User: The binder covers a patch of the DUF2271 domain-containing protein from Thalassotalea, where helices rich in arginine and tryptophan meet neighboring loops and a strand.

The target sequence is: MCKLLAIASLVITASAYAQSPLQLEIAIPRLQVAEYHKPYVAVWLEDQKRNTTQIAVWYDIEMENGKGEEWLADLRQWWRRGGRKLEMPIDGITGATKGPGSHIITLELASLLKNQRSGEYKIRVEASREVGGRELLQIPITLPIKSKDLPISVAGKRELDHITLTIKE

The starting minibinder, 66 residues long, is: QDEDEFDKDLNEPEYYAAIARLRQEAERLRANPQGLSPQEAQERLEDIEDFIKSLERRAERLRARQ

This is the structural model for those sequences.
Amino acid sequence: MCKLLAIASLVITASAYAQSPLQLEIAIPRLQVAEYHKPYVAVWLEDQKRNTTQIAVWYDIEMENGKGEEWLADLRQWWRRGGRKLEMPIDGITGATKGPGSHIITLELASLLKNQRSGEYKIRVEASREVGGRELLQIPITLPIKSKDLPISVAGKRELDHITLTIKE
Amino acid sequence: QDEDEFDKDLNEPEYYAAIARLRQEAERLRANPQGLSPQEAQERLEDIEDFIKSLERRAERLRARQ
């Protein structure tokens, strides 16, 4: 009797505590405006002391002579929270603007947060369109993340349709 | 607060009004840093200057559409 119970329990518990990567969906809406430009987008992680960890910056990286960098200051919260001090481009972080649709970023929090401290953080997503609006969305998270607390979705008002945090399967 | 106005589309006169307010803020900050350290004050001034340049580009883009 006791011999049969020990085997099954050990296998299951190890899998439940593995650090699965997260996915952040950023849904960019199709806007009907006179002059459309793909938004600049910054994605970063913030702790309670406002220390930031950069995740992604989508800007007009292809513009000649680095002129696409001139619009980065429109990402007001990102700019004030350390974006102004960054030297662009940054491998693994910077890329081109994206059009309407869903865009997925894989988040590996263990790699992003070198000390892996438990606590409260915010994933922040800021968008700004040239000659257009600006929007900041955020997802508060508590580390370690429990799978039962996901997904979390936050709807935007205009410049972002929504953002959604899920566990990568 | 005053940056919330950029959550929506602005017209050309509204951009120039915002630029004027930011220039006044920079002037006030140079005269009286309001308890900021010298480094904090300089960083805020550089941020204001960057923002003014961006608003000027936005206003020029609107004028060019005419």

How does it sit on that surface?

Reply: Its second helix runs from the target's Arg84 and Arg80, past Trp71, to Glu35, while its N-terminal loop lies by the target's Arg134. Every structure and outcome here is computed, with no experimental confirmation. Each variant is compared with the parent, the best design up to that point.

User: What does Asp47Gln/Phe51Asn do? The binder's Asp47 forms salt bridges with the target's Arg76 and Arg80, and Phe51 rests against Arg76.

Reply: Predicted affinity is lower, and the variant has no reliable placement. Losing a negative charge between two arginines is a plausible cause, though Asn51 may contribute.

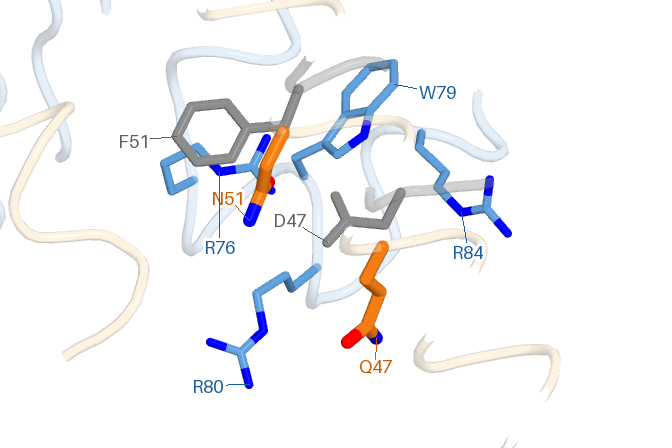
Asp47Gln/Phe51Asn near the target's Arg76 and Arg80, with old side chains gray, new ones orange and target residues blue. These views use one predicted model apiece and draw its polar contacts as dashes; some don't hold up in repeat predictions, and the text doesn't count them.

User: And Phe51Leu alone, at that Arg76 contact?

Reply: Predicted affinity is about level. Leu51 also leans on Arg76, suggesting that an aromatic ring is optional here. The starting design remains the parent.

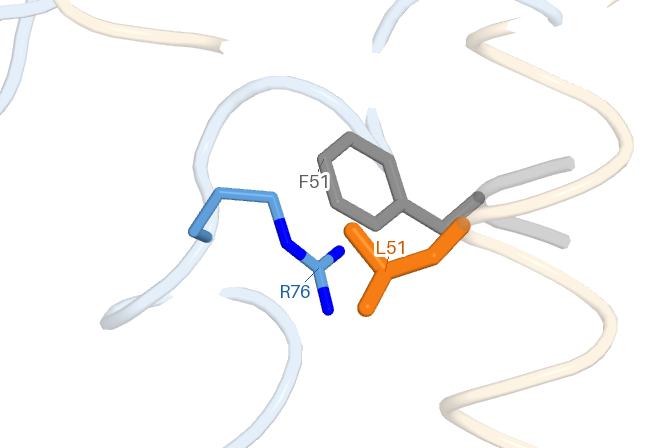
Phe51Leu beside the target's Arg76.

User: What about Phe6Tyr/Ser54Glu? Phe6 makes a backbone hydrogen bond with the target's Arg134, and Ser54 hydrogen-bonds to its Asp74.

Reply: This variant is predicted to bind far more weakly, and its position is uncertain. Glu54 might be repelled by Asp74, but its effect cannot be separated from that of Tyr6.

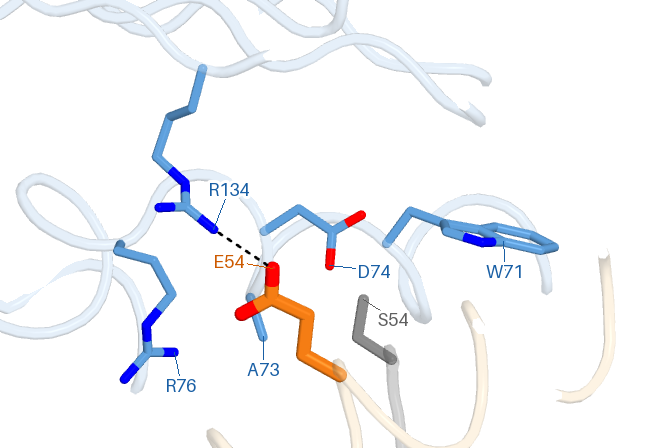
Ser54Glu with the target's Ala73, Asp74 and Arg76.

User: Asp7 pairs with the target's Arg134, and Asp50 touches and hydrogen-bonds to its Trp79. How does Asp7Trp/Asp50Met fare?

Reply: It underperforms badly in silico. No trustworthy arrangement emerges, but replacing two acids with hydrophobic groups probably suits this arginine-rich surface poorly.

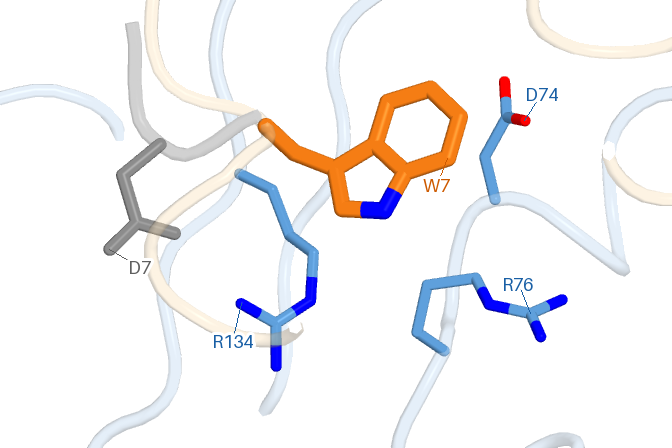
Asp7Trp with the target's Asp74, Arg76 and Arg134.

User: What if Asp47Arg replaces the partner of Arg76 and Arg80?

Reply: That is expected to reduce affinity greatly. The docking is too uncertain to show contacts, but a positive charge would presumably repel both arginines. With the Gln47 variant, this argues for an acid here.

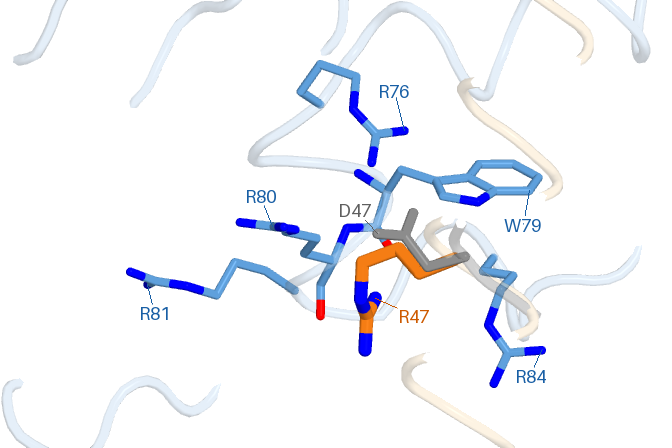
Asp47Arg, laid onto the parent's pose, near the target's Arg76, Arg80 and Arg84.

User: Glu46 forms a salt bridge with the target's Arg84, and Arg65 with its Glu35. What happens with Glu46Gln/Arg65Ala?

Reply: Predicted affinity hardly moves, so the parent stays. Gln46 still lies against Arg84, while Ala65 only grazes Glu35. These bridges at the ends of the patch seem dispensable, perhaps because water competes for them.

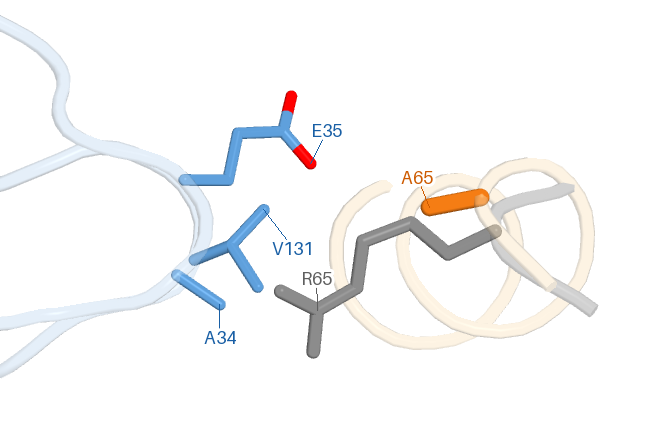
Arg65Ala near the target's Ala34, Glu35 and Val131.

User: How about Phe51Glu, at the ring touching Arg76?

Reply: It is predicted to bind more tightly and becomes the parent. Glu51 keeps the Arg76 contact and adds a salt bridge to the target's Arg80, which may explain the gain. Other contacts change too: the binder's Asp2 reaches the target's Lys122, Arg124 and Gln138, while Glu3 and Glu43 lose bridges to Arg80 and Lys85, respectively.

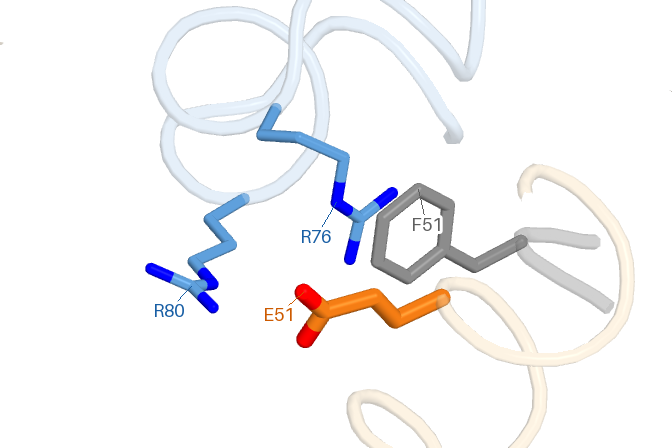
Phe51Glu with the target's Arg76 and Arg80.

User: In this parent, Phe6 sits against the target's Glu135, Lys157 and Arg158. What does Phe6Leu do?

Reply: Predicted affinity is much lower, with no dependable binding position. The flat ring may anchor the loop against those long side chains in a way leucine cannot.

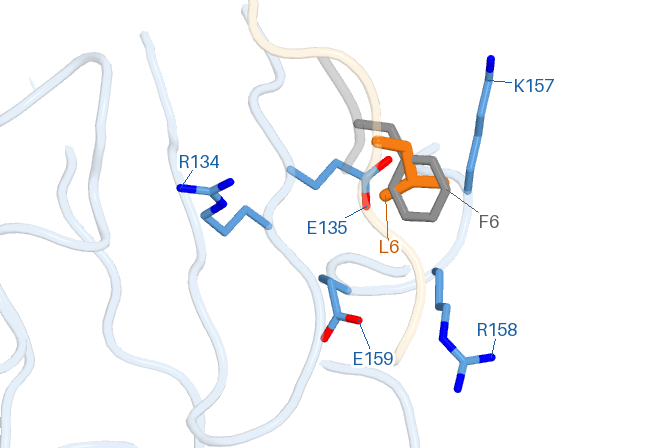
Phe6Leu near the target's Glu135, Lys157 and Arg158.

User: Consider Asp9Ala/Glu51Phe. Asp9 bridges to the target's Arg129 and Arg158, touches Gly132, hydrogen-bonds to the Gly133 backbone and lies near the like-charged Glu159. Glu51 meets Arg76 and Arg80.

Reply: The variant performs about like the parent in silico and is not kept. The binder shifts, with Ala9 touching only Gly132, Phe51 only Arg76, and Glu3 pairing with Arg76 and Arg80 again. Since Glu51 alone was favorable, Ala9 may be offsetting its loss.

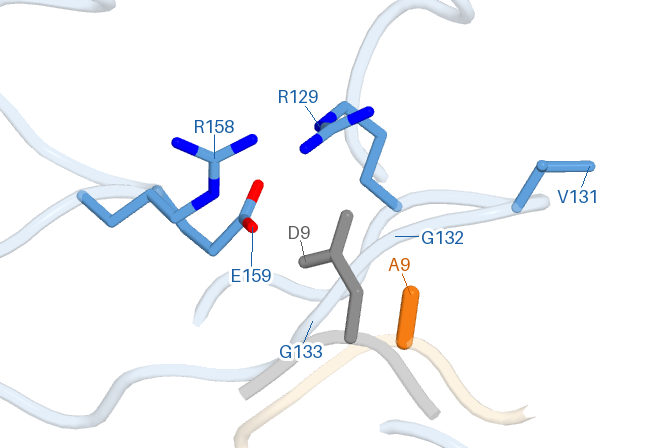
Asp9Ala with the target's Arg129, Gly132, Arg158 and Glu159.

User: And Asp9Ala/Ser54Val, altering the same Asp9 contacts and the serine that hydrogen-bonds to Asp74?

Reply: This pair is expected to enhance affinity greatly, and both changes join Glu51 in the new parent. Ala9 rests on Gly132, Val54 fits against the target's Ala73 and Asp74, and the binder's Arg61 gains a bridge to Glu35. Valine may bury more surface, and alanine may relieve repulsion from Glu159, but neither change is isolated.

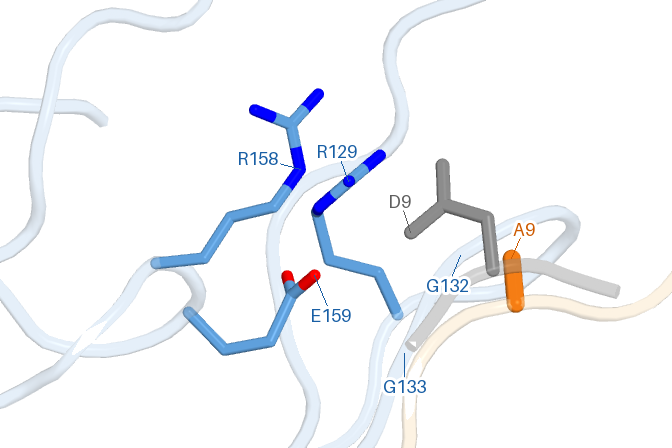
Asp9Ala beside the target's Gly132, Gly133 and Glu159.

User: Glu5 now hydrogen-bonds to the target's Gln77, bridges to Arg134 and pairs backbones with Leu136. What comes of Glu5Leu?

Reply: It is predicted to bind more weakly. Leu5 finds no lasting contact, the binder shifts, and its Asp4 leaves the target's Leu137 and Gln138. The glutamate's polar contacts probably hold this stretch in place.

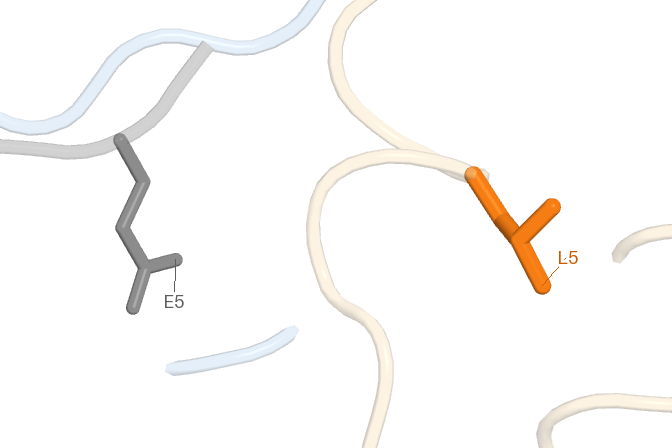
Glu5Leu, with the old binder laid onto the new pose and no target residue close enough to draw.

User: What about Glu5Ile/Asp50Glu? Besides those Glu5 contacts, this involves Asp50, which touches Trp79, hydrogen-bonds to it and here bridges to Arg84.

Reply: Predicted affinity falls steeply. The binder moves and Ile5 loses hold of the target, as Leu5 does. Glu50 keeps the hydrogen bond and bridge but no longer nestles against Trp79, so its extra length may add to the cost.

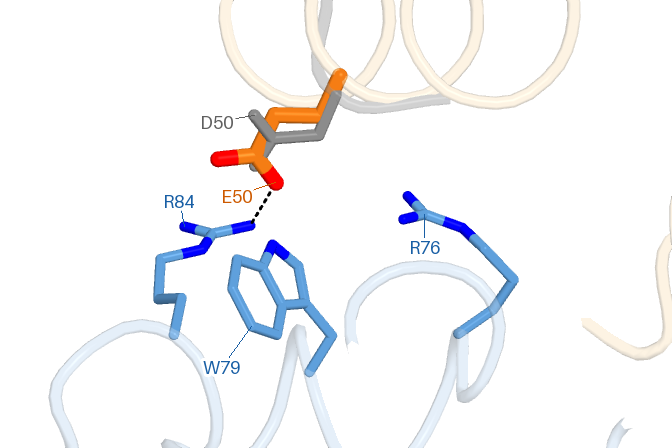
Asp50Glu with the target's Arg76, Trp79 and Arg84.

User: Glu3 now pairs with the target's Lys122 and Arg124, while Asp4 touches Leu137 and hydrogen-bonds to the Gln138 backbone. How does Glu3Met/Asp4Trp compare?

Reply: It underperforms in silico. Met3 merely brushes Leu136 and Gln138, and Trp4 retains only the Leu137 contact. The added hydrophobic bulk apparently fails to repay the lost polar interactions.

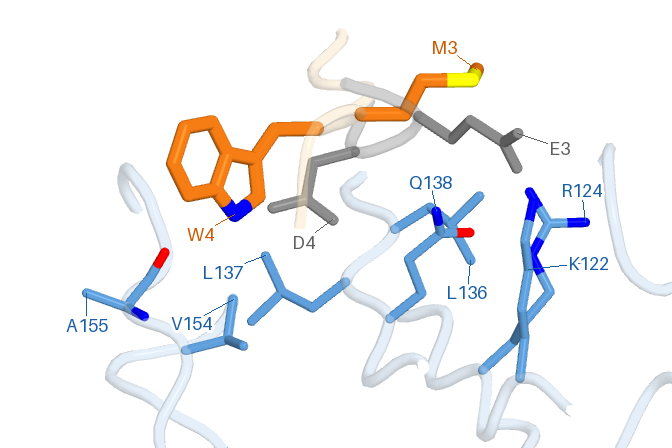
Glu3Met/Asp4Trp near the target's Lys122, Arg124, Leu137 and Gln138.

User: And Ala9Leu/Leu62His? Ala9 sits on Gly132, and Leu62 just reaches the target's Val131.

Reply: The variant is predicted to bind much more weakly. Leu9 touches Val131 as well as Gly132, while His62 makes no consistent contact. These modest differences do not explain so large a drop.

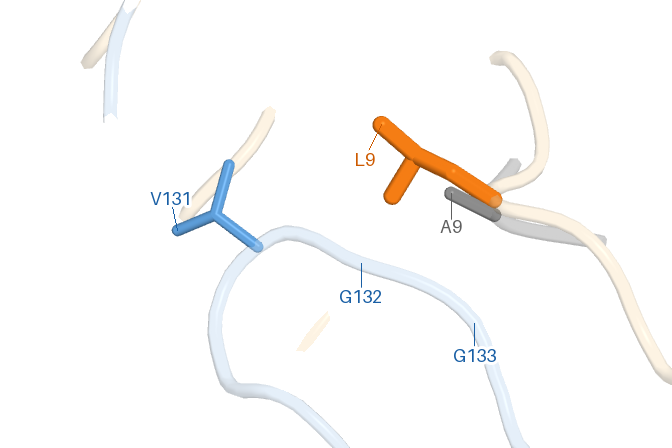
Ala9Leu with the target's Val131, Gly132 and Gly133.

User: What does Ala9Met do by itself at Gly132?

Reply: Predicted affinity is essentially unchanged, and Ala9 stays. Met9 also reaches both Val131 and Gly132, so there seems to be room for a flexible side chain. The preceding loss could come from leucine's branching or from His62.

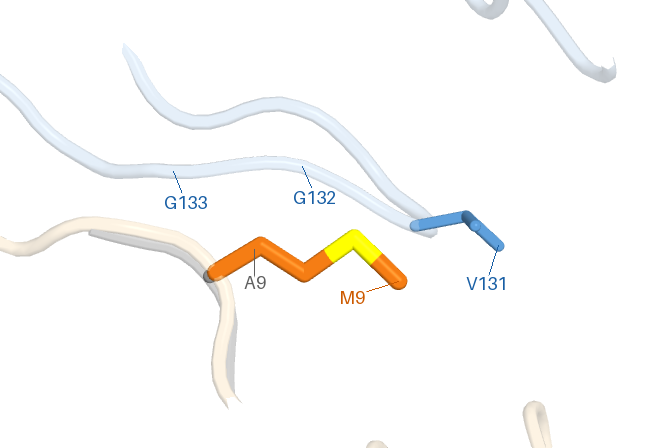
Ala9Met with the target's Val131, Gly132 and Gly133.

User: How does Glu51Trp/Arg61Asn fare? Glu51 meets Arg76 and Arg80. Arg61 bridges to the target's Glu35 and Glu130, hydrogen-bonds to His37 and lies against Val131.

Reply: It is expected to reduce affinity sharply. The binder shifts, leaving Trp51 against Arg76 and Asn61 touching only the target's Trp71. Losing arginine's reach and charge in that acidic corner is a likely cause, although Trp51 may share responsibility.

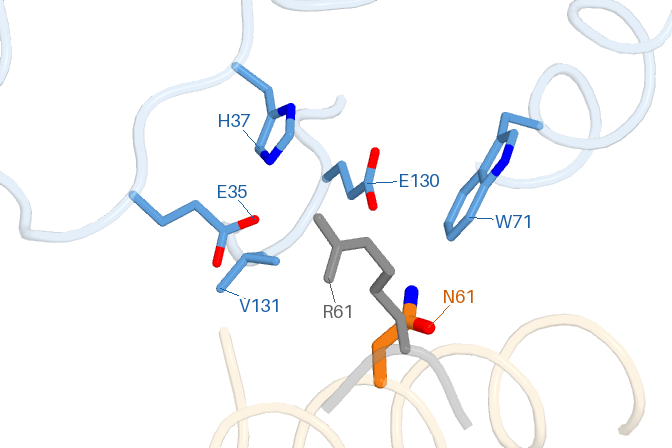
Arg61Asn with the target's Glu35, His37, Trp71 and Glu130.

User: Arg57 lies against the target's Glu70 and Trp71, hydrogen-bonds to the Glu70 backbone and bridges to Asp74. What about Arg57Gln?

Reply: Predicted affinity is far lower. Gln57 makes no stable contact, and the binder's Asp50 and Val54 lose their packing against Trp79 and Asp74, respectively. A long, positive side chain seems necessary between those acids and the tryptophan ring.

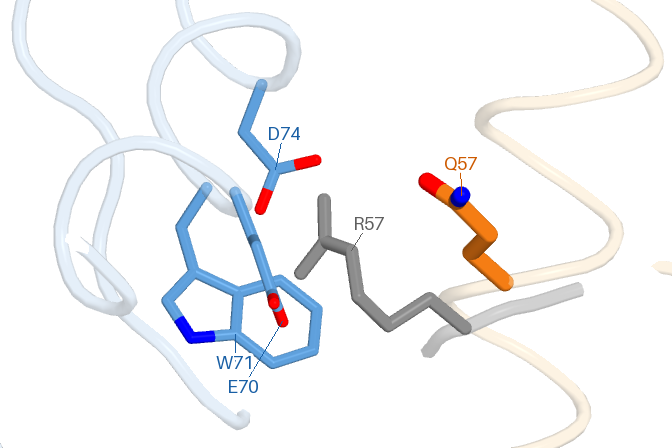
Arg57Gln with the target's Glu70, Trp71 and Asp74.

User: And Asp7Val? Asp7 holds Arg134 through packing, a salt bridge and a backbone hydrogen bond.

Reply: It underperforms by a wide margin in silico. The binder shifts, Val7 touches the target's Arg158 instead, and Asp4 and Glu5 lose contacts. As the Trp7 variant also suggests, this loop appears to favor aspartate over a hydrophobic residue.

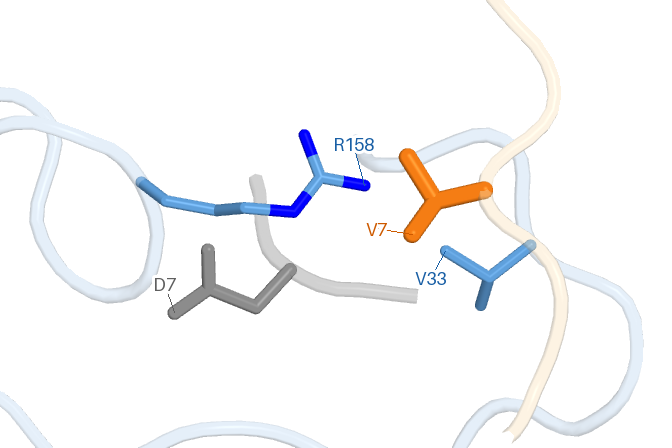
Asp7Val, with the old binder laid onto the new pose, near the target's Val33 and Arg158.

User: What happens with Glu51Phe/Arg58Asn? Glu51 contacts Arg76 and Arg80. Arg58 bridges to Asp74 and hydrogen-bonds to the target's Ser128 and the backbones of Arg129 and Gly132.

Reply: This variant is predicted to bind more tightly and becomes the parent. Phe51 rests on Arg76, while Asn58 hydrogen-bonds to Asp74 and the Val131 backbone and touches Val131. The binder shifts, giving up contacts at Asp4 and Glu5 but gaining a Phe6 backbone bond to Arg134 and restoring the Glu43 bridge to Lys85. The shorter Asn58 may let the helix settle differently, though the credit belongs to the pair.

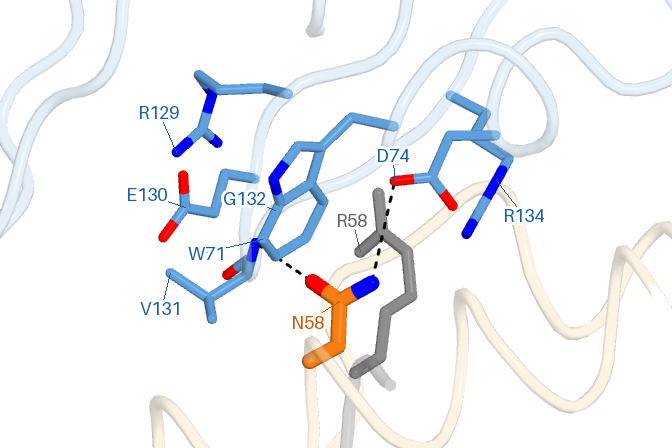
Arg58Asn with the target's Asp74, Val131 and Gly132.

User: Which design comes out best overall?

Reply: That one, which differs from the start by Asp9Ala/Ser54Val/Arg58Asn, with position 51 back to phenylalanine. Its predicted affinity is far higher than the starting design's, and its interface is modelled with confidence.

Its sequence is: QDEDEFDKALNEPEYYAAIARLRQEAERLRANPQGLSPQEAQERLEDIEDFIKVLERNAERLRARQ

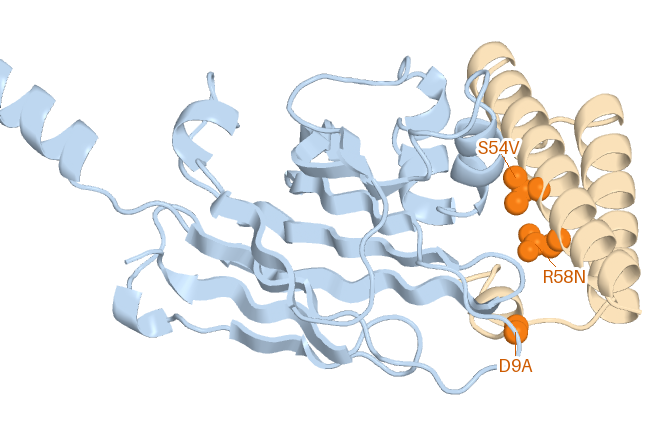
The final complex, with the target pale blue, the binder pale orange and the side chains that differ from the start as orange spheres.

User: So what does this target want from a binder?

Reply: The predictions favor a helix whose charges complement the surface, with Asp47 facing the target's Arg76 and Arg80, and Arg57 by its Glu70 and Trp71. With evidence only from paired changes, they also favor keeping Asp50 at Trp79 and Arg61 at Glu130, and placing a compact Val54 against Ala73 and a short, polar Asn58 between Asp74 and Val131. Position 51 accepts phenylalanine, leucine or glutamate, with the preference depending on context, while the bridges from Glu46 and Arg65 appear optional.

In the binder's loop, the predictions favor Phe6 and Asp7 near the target's Arg134, and alanine or methionine at position 9 over Gly132. They disfavor a positive charge at 47, shortening the arginines at 57 or 61, and trading the loop's acids at 3, 4, 5 or 7 for hydrophobic side chains.